# Fitting a helical minibinder to an adenylate cyclase

A binder for this site has to cover a patch of hydrocarbon and aromatic side chains while accommodating the charged groups and exposed backbone around it. Burying oily surface is generally favorable, but burying a polar group without a partner carries a cost. The target is an adenylate cyclase from Planctomycetia, possibly a single domain of it, and the binder is a 64-residue miniprotein that meets it mainly through its second and third helices.

Target sequence: MSASSSSSDFVSSAEPSCNIELKARIASLDSARETAQGVADERLPDQHQIDTYFRCESGRLKLREIVGERAELIAYERPDQKSAKTSRYYVVPVDSPQRLKEALTMTLGVRGIVDKRREIYLHKNVRIHLDRVSQLGTFLEFEAVLGKGYDEATSAEFVRELRSRFAIEDPDLIDHSYGDMLAKDGRAASR

Starting binder sequence: RRRRRRTIEELLAAIANAGDGPIGEFMVEALEELMRDADGDPDAEILLRILLERMLRAIRRRRR

The predicted pose of the binder on its target:
């Protein structure tokens, strides 16, 4: 019974999600994993994610295929604030992603495809992601999910504490998505 | 100033009309599948509206 409800993150999220996010390049996935294991309340199964980013004039729109599991359409609304890394996004399950991917490709165009292997650890309301991203390298991400008793101030404090535990310095921080990073690399390859 | 948002149905019809024949039909079919997957979720309806408006603008720009 509990196995059939393992998609609890989708069932519990009927409203738009707001996250506090921090992303950083890391030198050693093994060291980060050791730290994650030391702070985690829980470890979720690893995922192989293929994210297709579509061209958008504002915000971000991507189709995430979690290989062998499910697909989701994810849309970000970017607030006009620059000092906080709070983002609002919408997630919609997609049962037949191939048709949708083709329709969005034909209308919007593809900006980039991010192929990654993600390890997932939970600490309070924060998802700790250890990412091995094809063509880009290895990264750490914190995503604090706001709501259900977790406000922005408390969540920012958790993220700051985790940053300290992982010894993330300012030069390690990344301001943009993996899709943006691939677009910069693809720019050098485009003729 | 009163702003009337297009319904999802109106946006789908506009996409079908702006798309050329088979392409328009294919897009509507794909979007209807997404709508069925998202049925009853109010956050999904917001995303769908945003998506449909972006698709319609993109199709119209290509026409130029």
């Amino acid at each position: 019974m509990s196995a059939s409800s393992s998609s609890s993150d989708f069932v519990s999220s009927a409203e738009p999600s707001c996250n506090i996010e921090l992303k950083a390049r890391i030198a050693s996935l093994d060291s980060a994993r050791e730290t994650a294991q030391g702070v985690a309340d829980e470890r979720l199964p690893d995922q192989h994610q293929i994210d297709t980013y579509f061209r958008c004039e504002s915000g971000r729109l991507k189709l995430r295929e979690i290989v062998g599991e499910r697909a989701e359409l994810i849309a970000y609304e970017r607030p006009d604030q620059k000092s906080a890394k709070t983002s609002r996004y919408y997630v919609v399950p997609v049962d037949s992603p191939q048709r949708l991917k083709e329709a969005l490709t034909m209308t919007l165009g593809v900006r980039g495809i991010v192929d990654k292997r993600r390890e997932i650890y939970l600490h309070k309301n924060v998802r700790i992601h250890l990412d091995r991203v094809s063509q880009l390298g290895t990264f750490l991400e914190f995503e604090a999910v706001l709501g259900k008793g977790y406000d922005e101030a408390t969540s920012a404090e958790f993220v700051r504490e985790l940053r300290s535990r992982f010894a993330i310095e300012d030069p390690d921080l990344i301001d943009h998505s993996y899709g943006d990073m691939l677009a910069k690399d693809g720019r050098a390859a485009s003729r | 100033r009163r702003r009337r948002r297009r319904t999802i149905e109106e946006l789908l019809a506009a996409i079908a009309n702006a798309g050329d024949g088979p392409i328009g039909e294919f897009m509507v079919e794909a979007l209807e599948e997404l709508m069925r997957d998202a049925d009853g979720d109010p956050d999904a309806e917001i995303l769908l509206r945003i998506l449909l408006e972006r698709m319609l603008r993109a199709i119209r720009r290509r026409r130029r």

All complexes here are modeled, and all outcomes are predicted from those models rather than measured. Each variant is made from the current lead, the best design so far, and compared with it. Mutations always refer to the binder.

## The faces of helices 2 and 3

What happens when F26L, E33D, I46R and L51A are made together in the starting design?

Result: The predicted effect is negative. In the starting design, binder Phe26 lies against target Arg99, Glu102, Ala103 and Met106, while binder Ile46 meets target Tyr90 and binder Leu51 meets target Leu104. Binder Glu33 only grazes the surface. The variant cannot be placed reliably, so its contacts are unknown. Lost nonpolar coverage is a plausible cause, though no single mutation can be blamed.

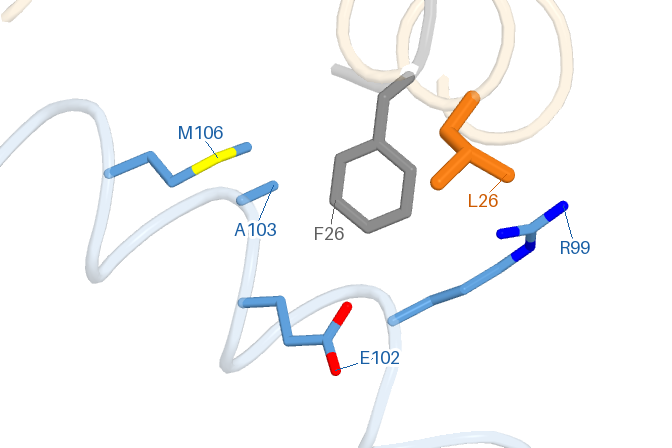
F26L, with the variant laid onto the earlier design's pose, is shown with the old side chain in gray, the new one in orange, and target Arg99, Glu102, Ala103 and Met106 in blue. Dashes in these pictures mark polar contacts in a single prediction; the description keeps to bonds found in a majority of the models.

How does D43I fare on its own?

Result: This variant is predicted to bind more weakly. Binder Asp43, early in helix 3, touches the target loop of Ala14, Glu15 and Pro16. Isoleucine removes a charge and adds a branched hydrocarbon, and the model no longer settles on a binding position. The original contacts do not explain why.

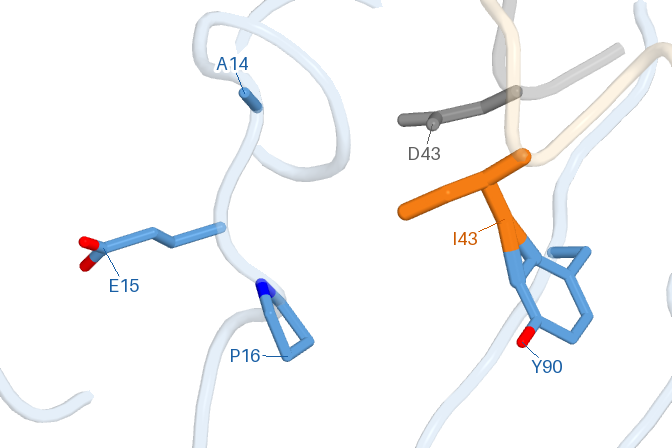
D43I is shown with target Ala14, Glu15, Pro16 and Tyr90.

What follows from combining E29D, A30R, L47M and R62S?

Result: Predicted binding weakens. In the lead, binder Glu29 forms a salt bridge with target Arg99, and binder Ala30 rests against that same arginine. Binder Leu47 sits on the target's strands, and binder Arg62 hydrogen-bonds to the backbone of target Met106. The variant's placement is uncertain. An arginine at position 30 might crowd and repel Arg99, but the other mutations could contribute too.

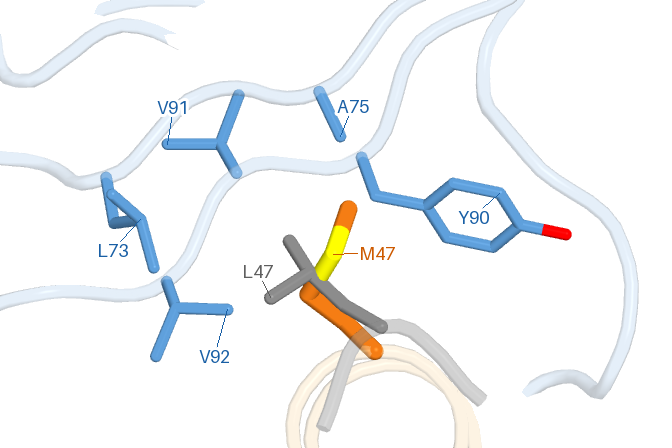
L47M is shown with target Leu73, Ala75, Tyr90, Val91 and Val92.

What does L47Q do alone?

Result: Its predicted effect is negative, and no dependable complex emerges. Binder Leu47 nestles among target Leu73, Ala75, Tyr90 and Val92. Glutamine is of similar size, but its amide needs hydrogen-bond partners, which this largely nonpolar surface probably cannot supply.

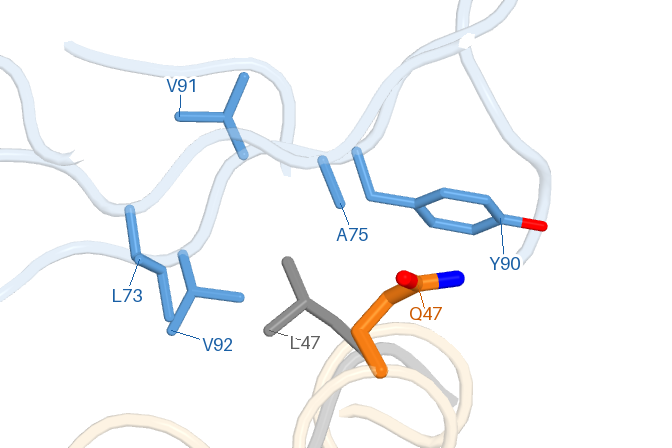
L47Q is shown with target Leu73, Ala75, Tyr90, Val91 and Val92.

## The target loop from Cys56 to Ser58

How does the charge reversal R54E affect the design?

Result: The variant is predicted to bind more tightly and becomes the current lead. Binder Arg54, in helix 3, touches target Cys56 and hydrogen-bonds to the backbone of target Ser58. Glu54 keeps both interactions, adds contact and a backbone hydrogen bond with target Glu57, and bonds to the Ser58 side chain. An acid beside Glu57 might look unfavorable, but a carboxylate can accept hydrogen bonds from backbone NH groups, which probably suits this loop.

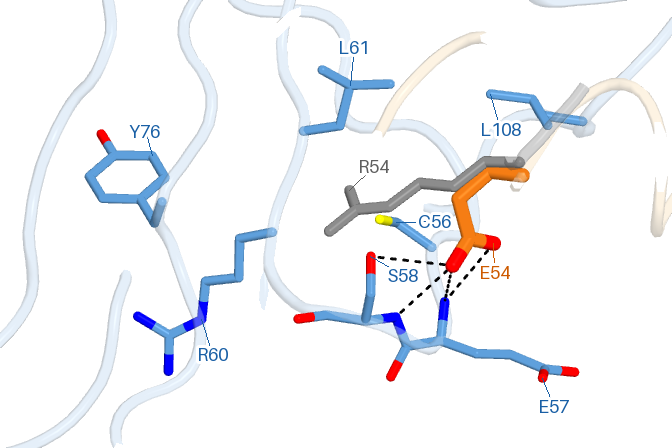
R54E is shown with target Cys56, Glu57, Ser58 and neighboring residues.

## The target's helix and strands

With Glu54 in place, what comes of A30F, E33Q, L51R and M55L?

Result: The predicted effect is strongly negative. In the lead, binder Ala30 adjoins target Arg99, and binder Glu33 now bonds to target Ser96 and Arg99. Binder Leu51 and Met55 both cover target Leu104, with Met55 also reaching Thr107 and Leu108. The variant has no trustworthy placement. Extra bulk at position 30 or a buried charge at 51 could be responsible, but their effects cannot be separated.

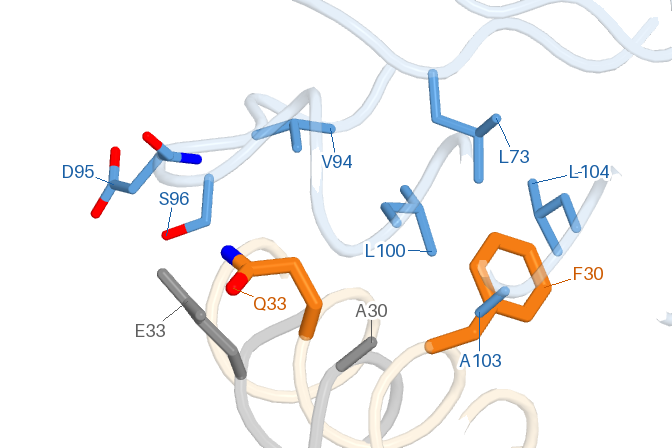
A30F and E33Q, with the variant laid onto the earlier design's pose, are shown near target Ser96, Leu100, Ala103 and Leu104.

How does the set F26N, I46Y, R61N and R62V compare?

Result: It is predicted to bind much more weakly, and its position on the target is unresolved. The mutations replace the binder's Phe26 ring on the target helix, its Ile46 beside target Tyr90, and the arginines that bond to target Glu57 and the Met106 backbone. Several separate attachment points change at once, so the loss cannot be assigned to one.

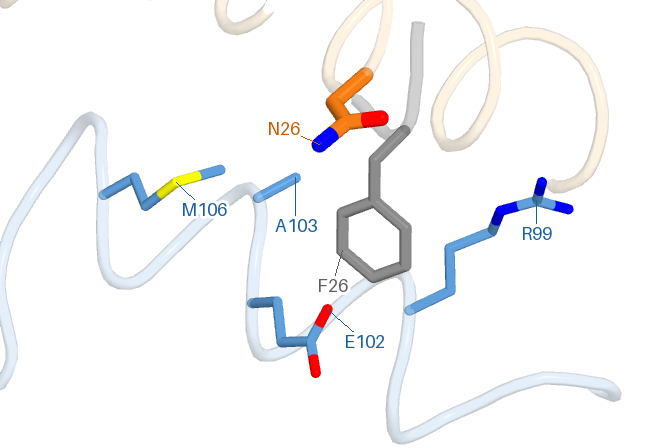
F26N is shown with target Arg99, Glu102, Ala103 and Met106.

What is the effect of I46E by itself?

Result: Predicted binding falls sharply, with no reliable model of the complex. Binder Ile46 lays a branched hydrocarbon against target Tyr90. A carboxylate there probably gives up favorable contact with water while offering the ring a poorer partner.

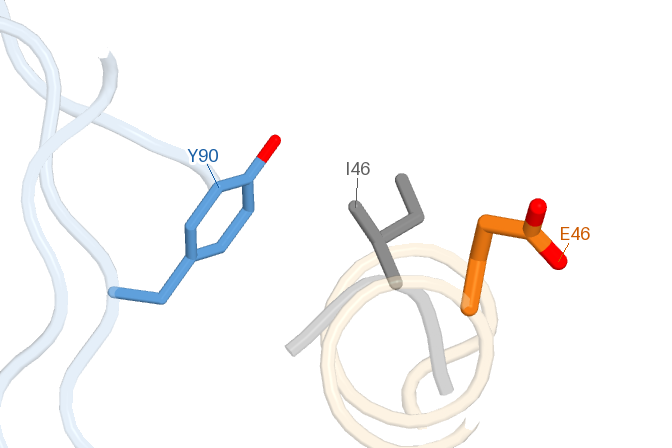
I46E is shown with target Tyr90.

What about E33N, D37E, D43E and E54Y together?

Result: Much weaker binding is predicted. In the lead, binder Glu33 pairs with target Ser96 and Arg99, binder Asp37 sits near the like-charged target Asp95, and binder Asp43 touches target Tyr90. Binder Glu54 bonds to the Glu57–Ser58 loop of the target. The variant's contacts cannot be established. Tyrosine may be too bulky to reproduce those loop bonds, although it is not tested alone.

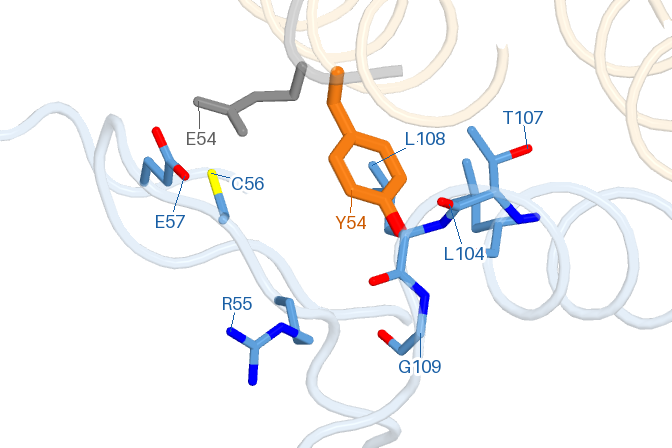
E54Y, with the variant laid onto the earlier design's pose, is shown near target Cys56, Glu57, Thr107 and Leu108.

How do I23T, L34K, I46Q and L47V fare as a group?

Result: The predicted effect is large and negative, and the binding position is unclear. In the lead, binder Ile23 touches target Met106, binder Leu34 touches target Val92 and Leu100, and binder Ile46 and Leu47 lie on the strands around target Tyr90. Every replacement is smaller or more polar, so together they probably erode the hydrophobic face.

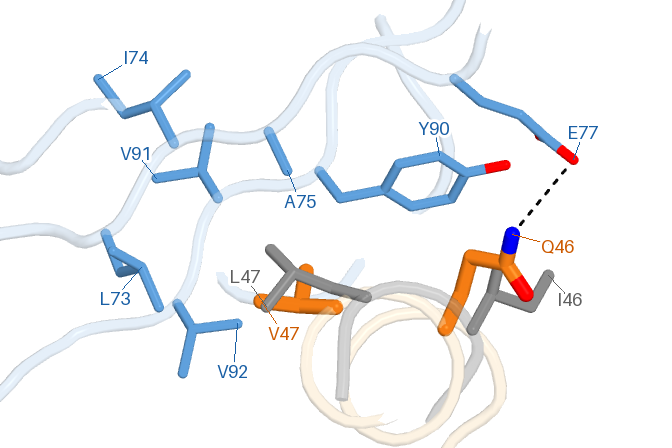
L47V and I46Q are shown with target Leu73, Ala75, Glu77, Tyr90 and Val92.

## Along helix 3

What happens with D39E, D43F, L51T and E54N?

Result: This variant is predicted to bind much more tightly and takes over as the current lead. Binder Phe43 spans target Ala14, Glu15, Pro16 and Tyr90, where Asp43 in the preceding lead reaches only Tyr90. Binder Thr51 touches target Leu61 instead of Leu104. Binder Asn54 keeps the backbone hydrogen bonds to target Glu57 and Ser58, though it loses the bond to the serine side chain. Binder position 39, in a loop, makes no lasting contact before or after.

Elsewhere, binder Leu34 gains contact with target Leu73, binder Ile50 with target Ala75, and binder Arg57 forms a salt bridge with target Glu57. The binder may be seating itself better overall, and no one mutation can take the credit.

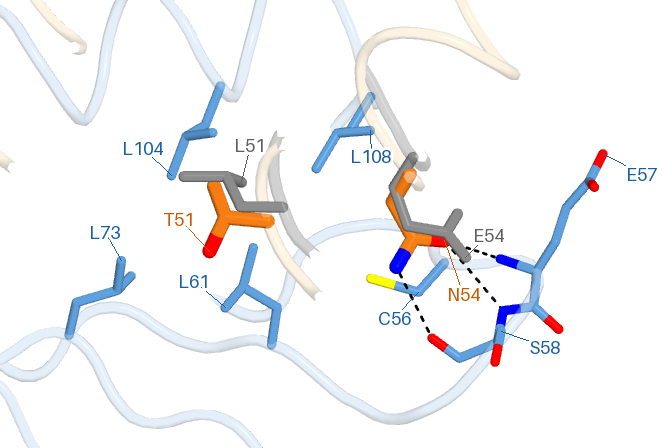
E54N and L51T are shown with target Cys56, Glu57, Ser58, Leu61 and Leu104.

How does the new lead respond to I46S?

Result: The predicted effect is strongly negative, leaving no dependable placement. Serine is small, polar and uncharged, and it removes most of the hydrocarbon that binder Ile46 presents to target Tyr90. Taken with I46E, this suggests that the position needs nonpolar bulk and that avoiding charge is not enough.

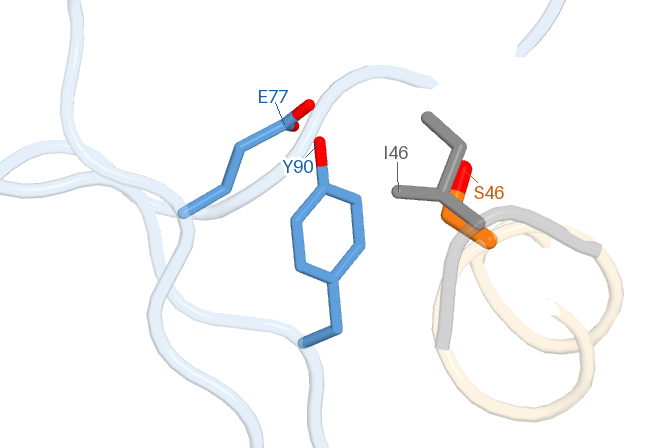
I46S is shown with target Glu77 and Tyr90.

## The rim and the region around target Tyr90

What does I23V change?

Result: Predicted binding stays about the same, and the lead keeps Ile23. This binder residue in helix 2 touches target Met106, and valine does so too. The extra carbon of isoleucine appears to add little.

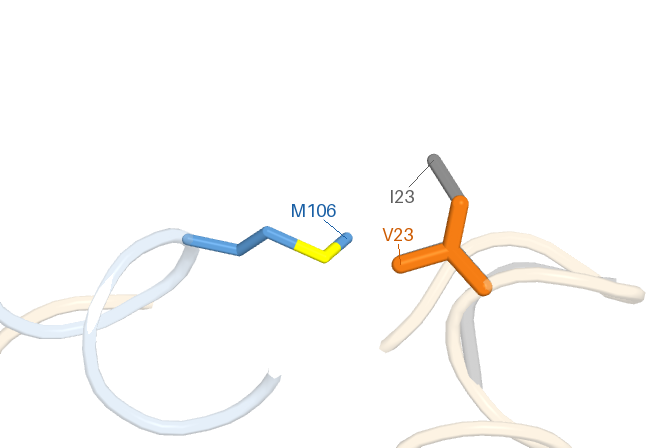
I23V is shown with target Met106.

What is the outcome of E29A, E33D, F43T and I59L?

Result: The predicted effect is positive, making this variant the current lead. Binder Glu29 and Glu33 both lose their salt bridges with target Arg99: Ala29 has no persistent contact, and Asp33 only brushes target Ser96 and Arg99. Binder Thr43 keeps target Ala14, Glu15 and Tyr90 but lets go of Pro16. Binder Leu59 touches target Thr107 as isoleucine does, while binder Arg62 loses its contact there.

These contacts do not explain the gain. They do suggest that the Arg99 salt bridges are dispensable, perhaps because water competes well for exposed charges. E33D also appears in the first variant, a reminder that a group's outcome does not judge each member.

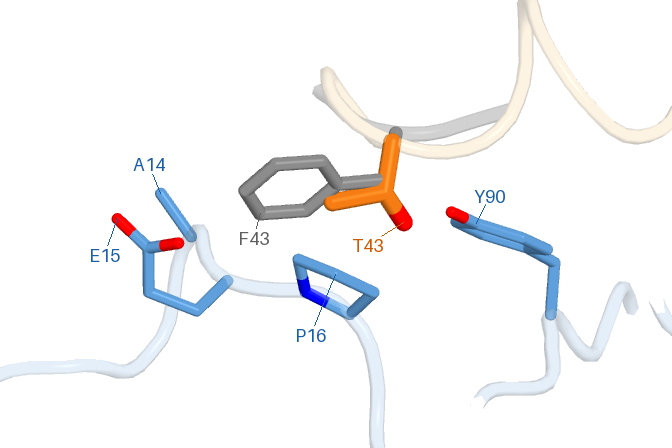
F43T is shown with target Ala14, Glu15, Pro16 and Tyr90.

What does I46E do in this background?

Result: The variant is predicted to bind far more weakly. Binder Ile46 now touches target Glu77 as well as Tyr90, whereas Glu46 retains only Tyr90. Binder Asp37, Ala38 and Thr43 lose contacts with target Val94, Val92 and Glu15, respectively, although binder Ile50 gains target Tyr90 and binder Arg61 gains contact with target Glu57. Poorer nonpolar contact, possibly compounded by repulsion from Glu77, may shift the binder.

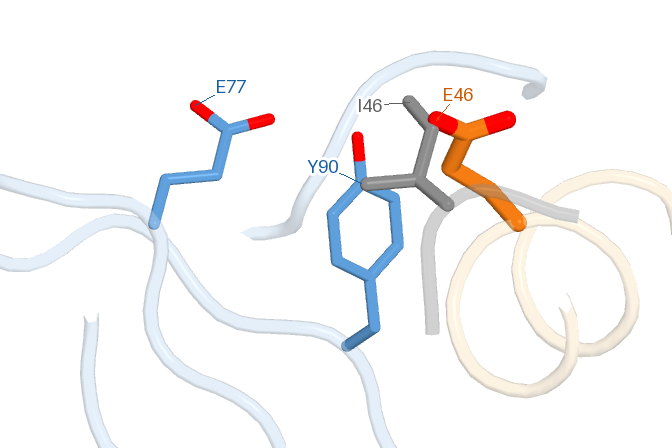
I46E is shown with target Glu77 and Tyr90.

How do F26P, T43A, A58V and L59D perform together?

Result: Predicted binding drops steeply, and the complex cannot be modeled with confidence. Proline removes the binder's Phe26 ring and may distort helix 2. Alanine shortens binder Thr43 near target Tyr90, valine enlarges binder Ala58 against target Leu108, and aspartate puts a charge where binder Leu59 meets target Thr107. Any of these could contribute.

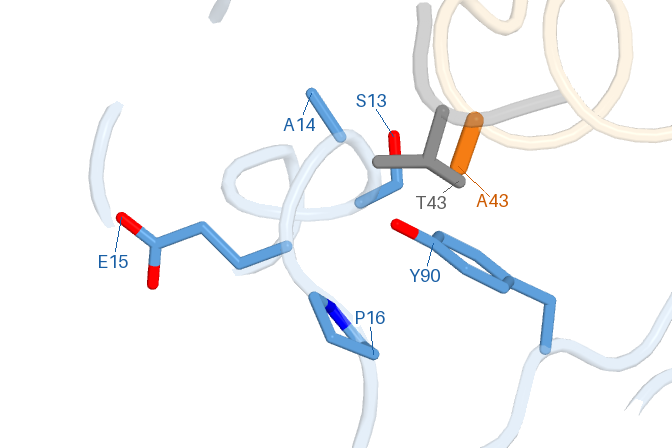
T43A is shown with target Ser13, Ala14, Glu15, Pro16 and Tyr90.

What happens with M27A alone?

Result: The predicted effect is roughly neutral, so the lead retains Met27. This binder methionine rests on target Thr107, while alanine only skims target Ala103 and Thr107. That contact apparently contributes little.

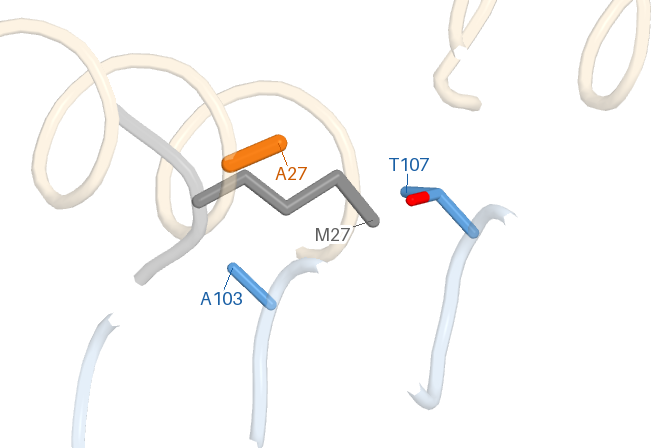
M27A is shown with target Ala103 and Thr107.

## The complete interface

The best design overall is the lead carrying E29A, E33D, D39E, D43T, L51T, R54N and I59L. It is predicted to bind far more tightly than the starting design, and its interface is modeled with confidence.

Final binder sequence: RRRRRRTIEELLAAIANAGDGPIGEFMVAALEDLMRDAEGDPTAEILLRITLENMLRALRRRRR

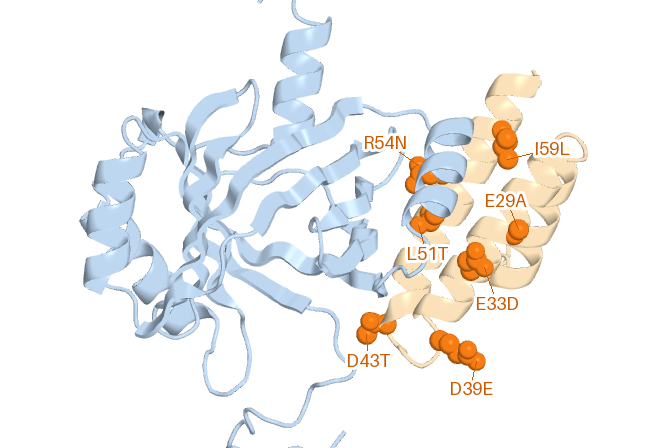
The final complex is shown with the target in pale blue, the binder in pale orange, and side chains that differ from the start as orange spheres.

The predictions favor nonpolar side chains over the target's strands. The clearest evidence is for binder Ile46 against target Tyr90 and binder Leu47 among target Leu73, Ala75, Tyr90 and Val92. Binder Phe26, Leu34 and Met55 extend the hydrophobic face onto the target helix, and small alanines fill positions 30 and 58, though these are changed only in groups.

At binder position 54, the predictions favor glutamate or asparagine, which hydrogen-bond to the backbone of target Glu57 and Ser58. Threonine is accommodated at binder positions 43 and 51, and binder Arg61 and Arg62 retain polar links to target Glu57 and Met106. Smaller side chains are tolerated at binder positions 23 and 27, and salt bridges to target Arg99 appear optional.

The substitutions most clearly disfavored are polar or charged ones at binder position 46 and glutamine at 47. Isoleucine at 43 is also disfavored in the starting background, so added hydrophobicity is not enough in itself.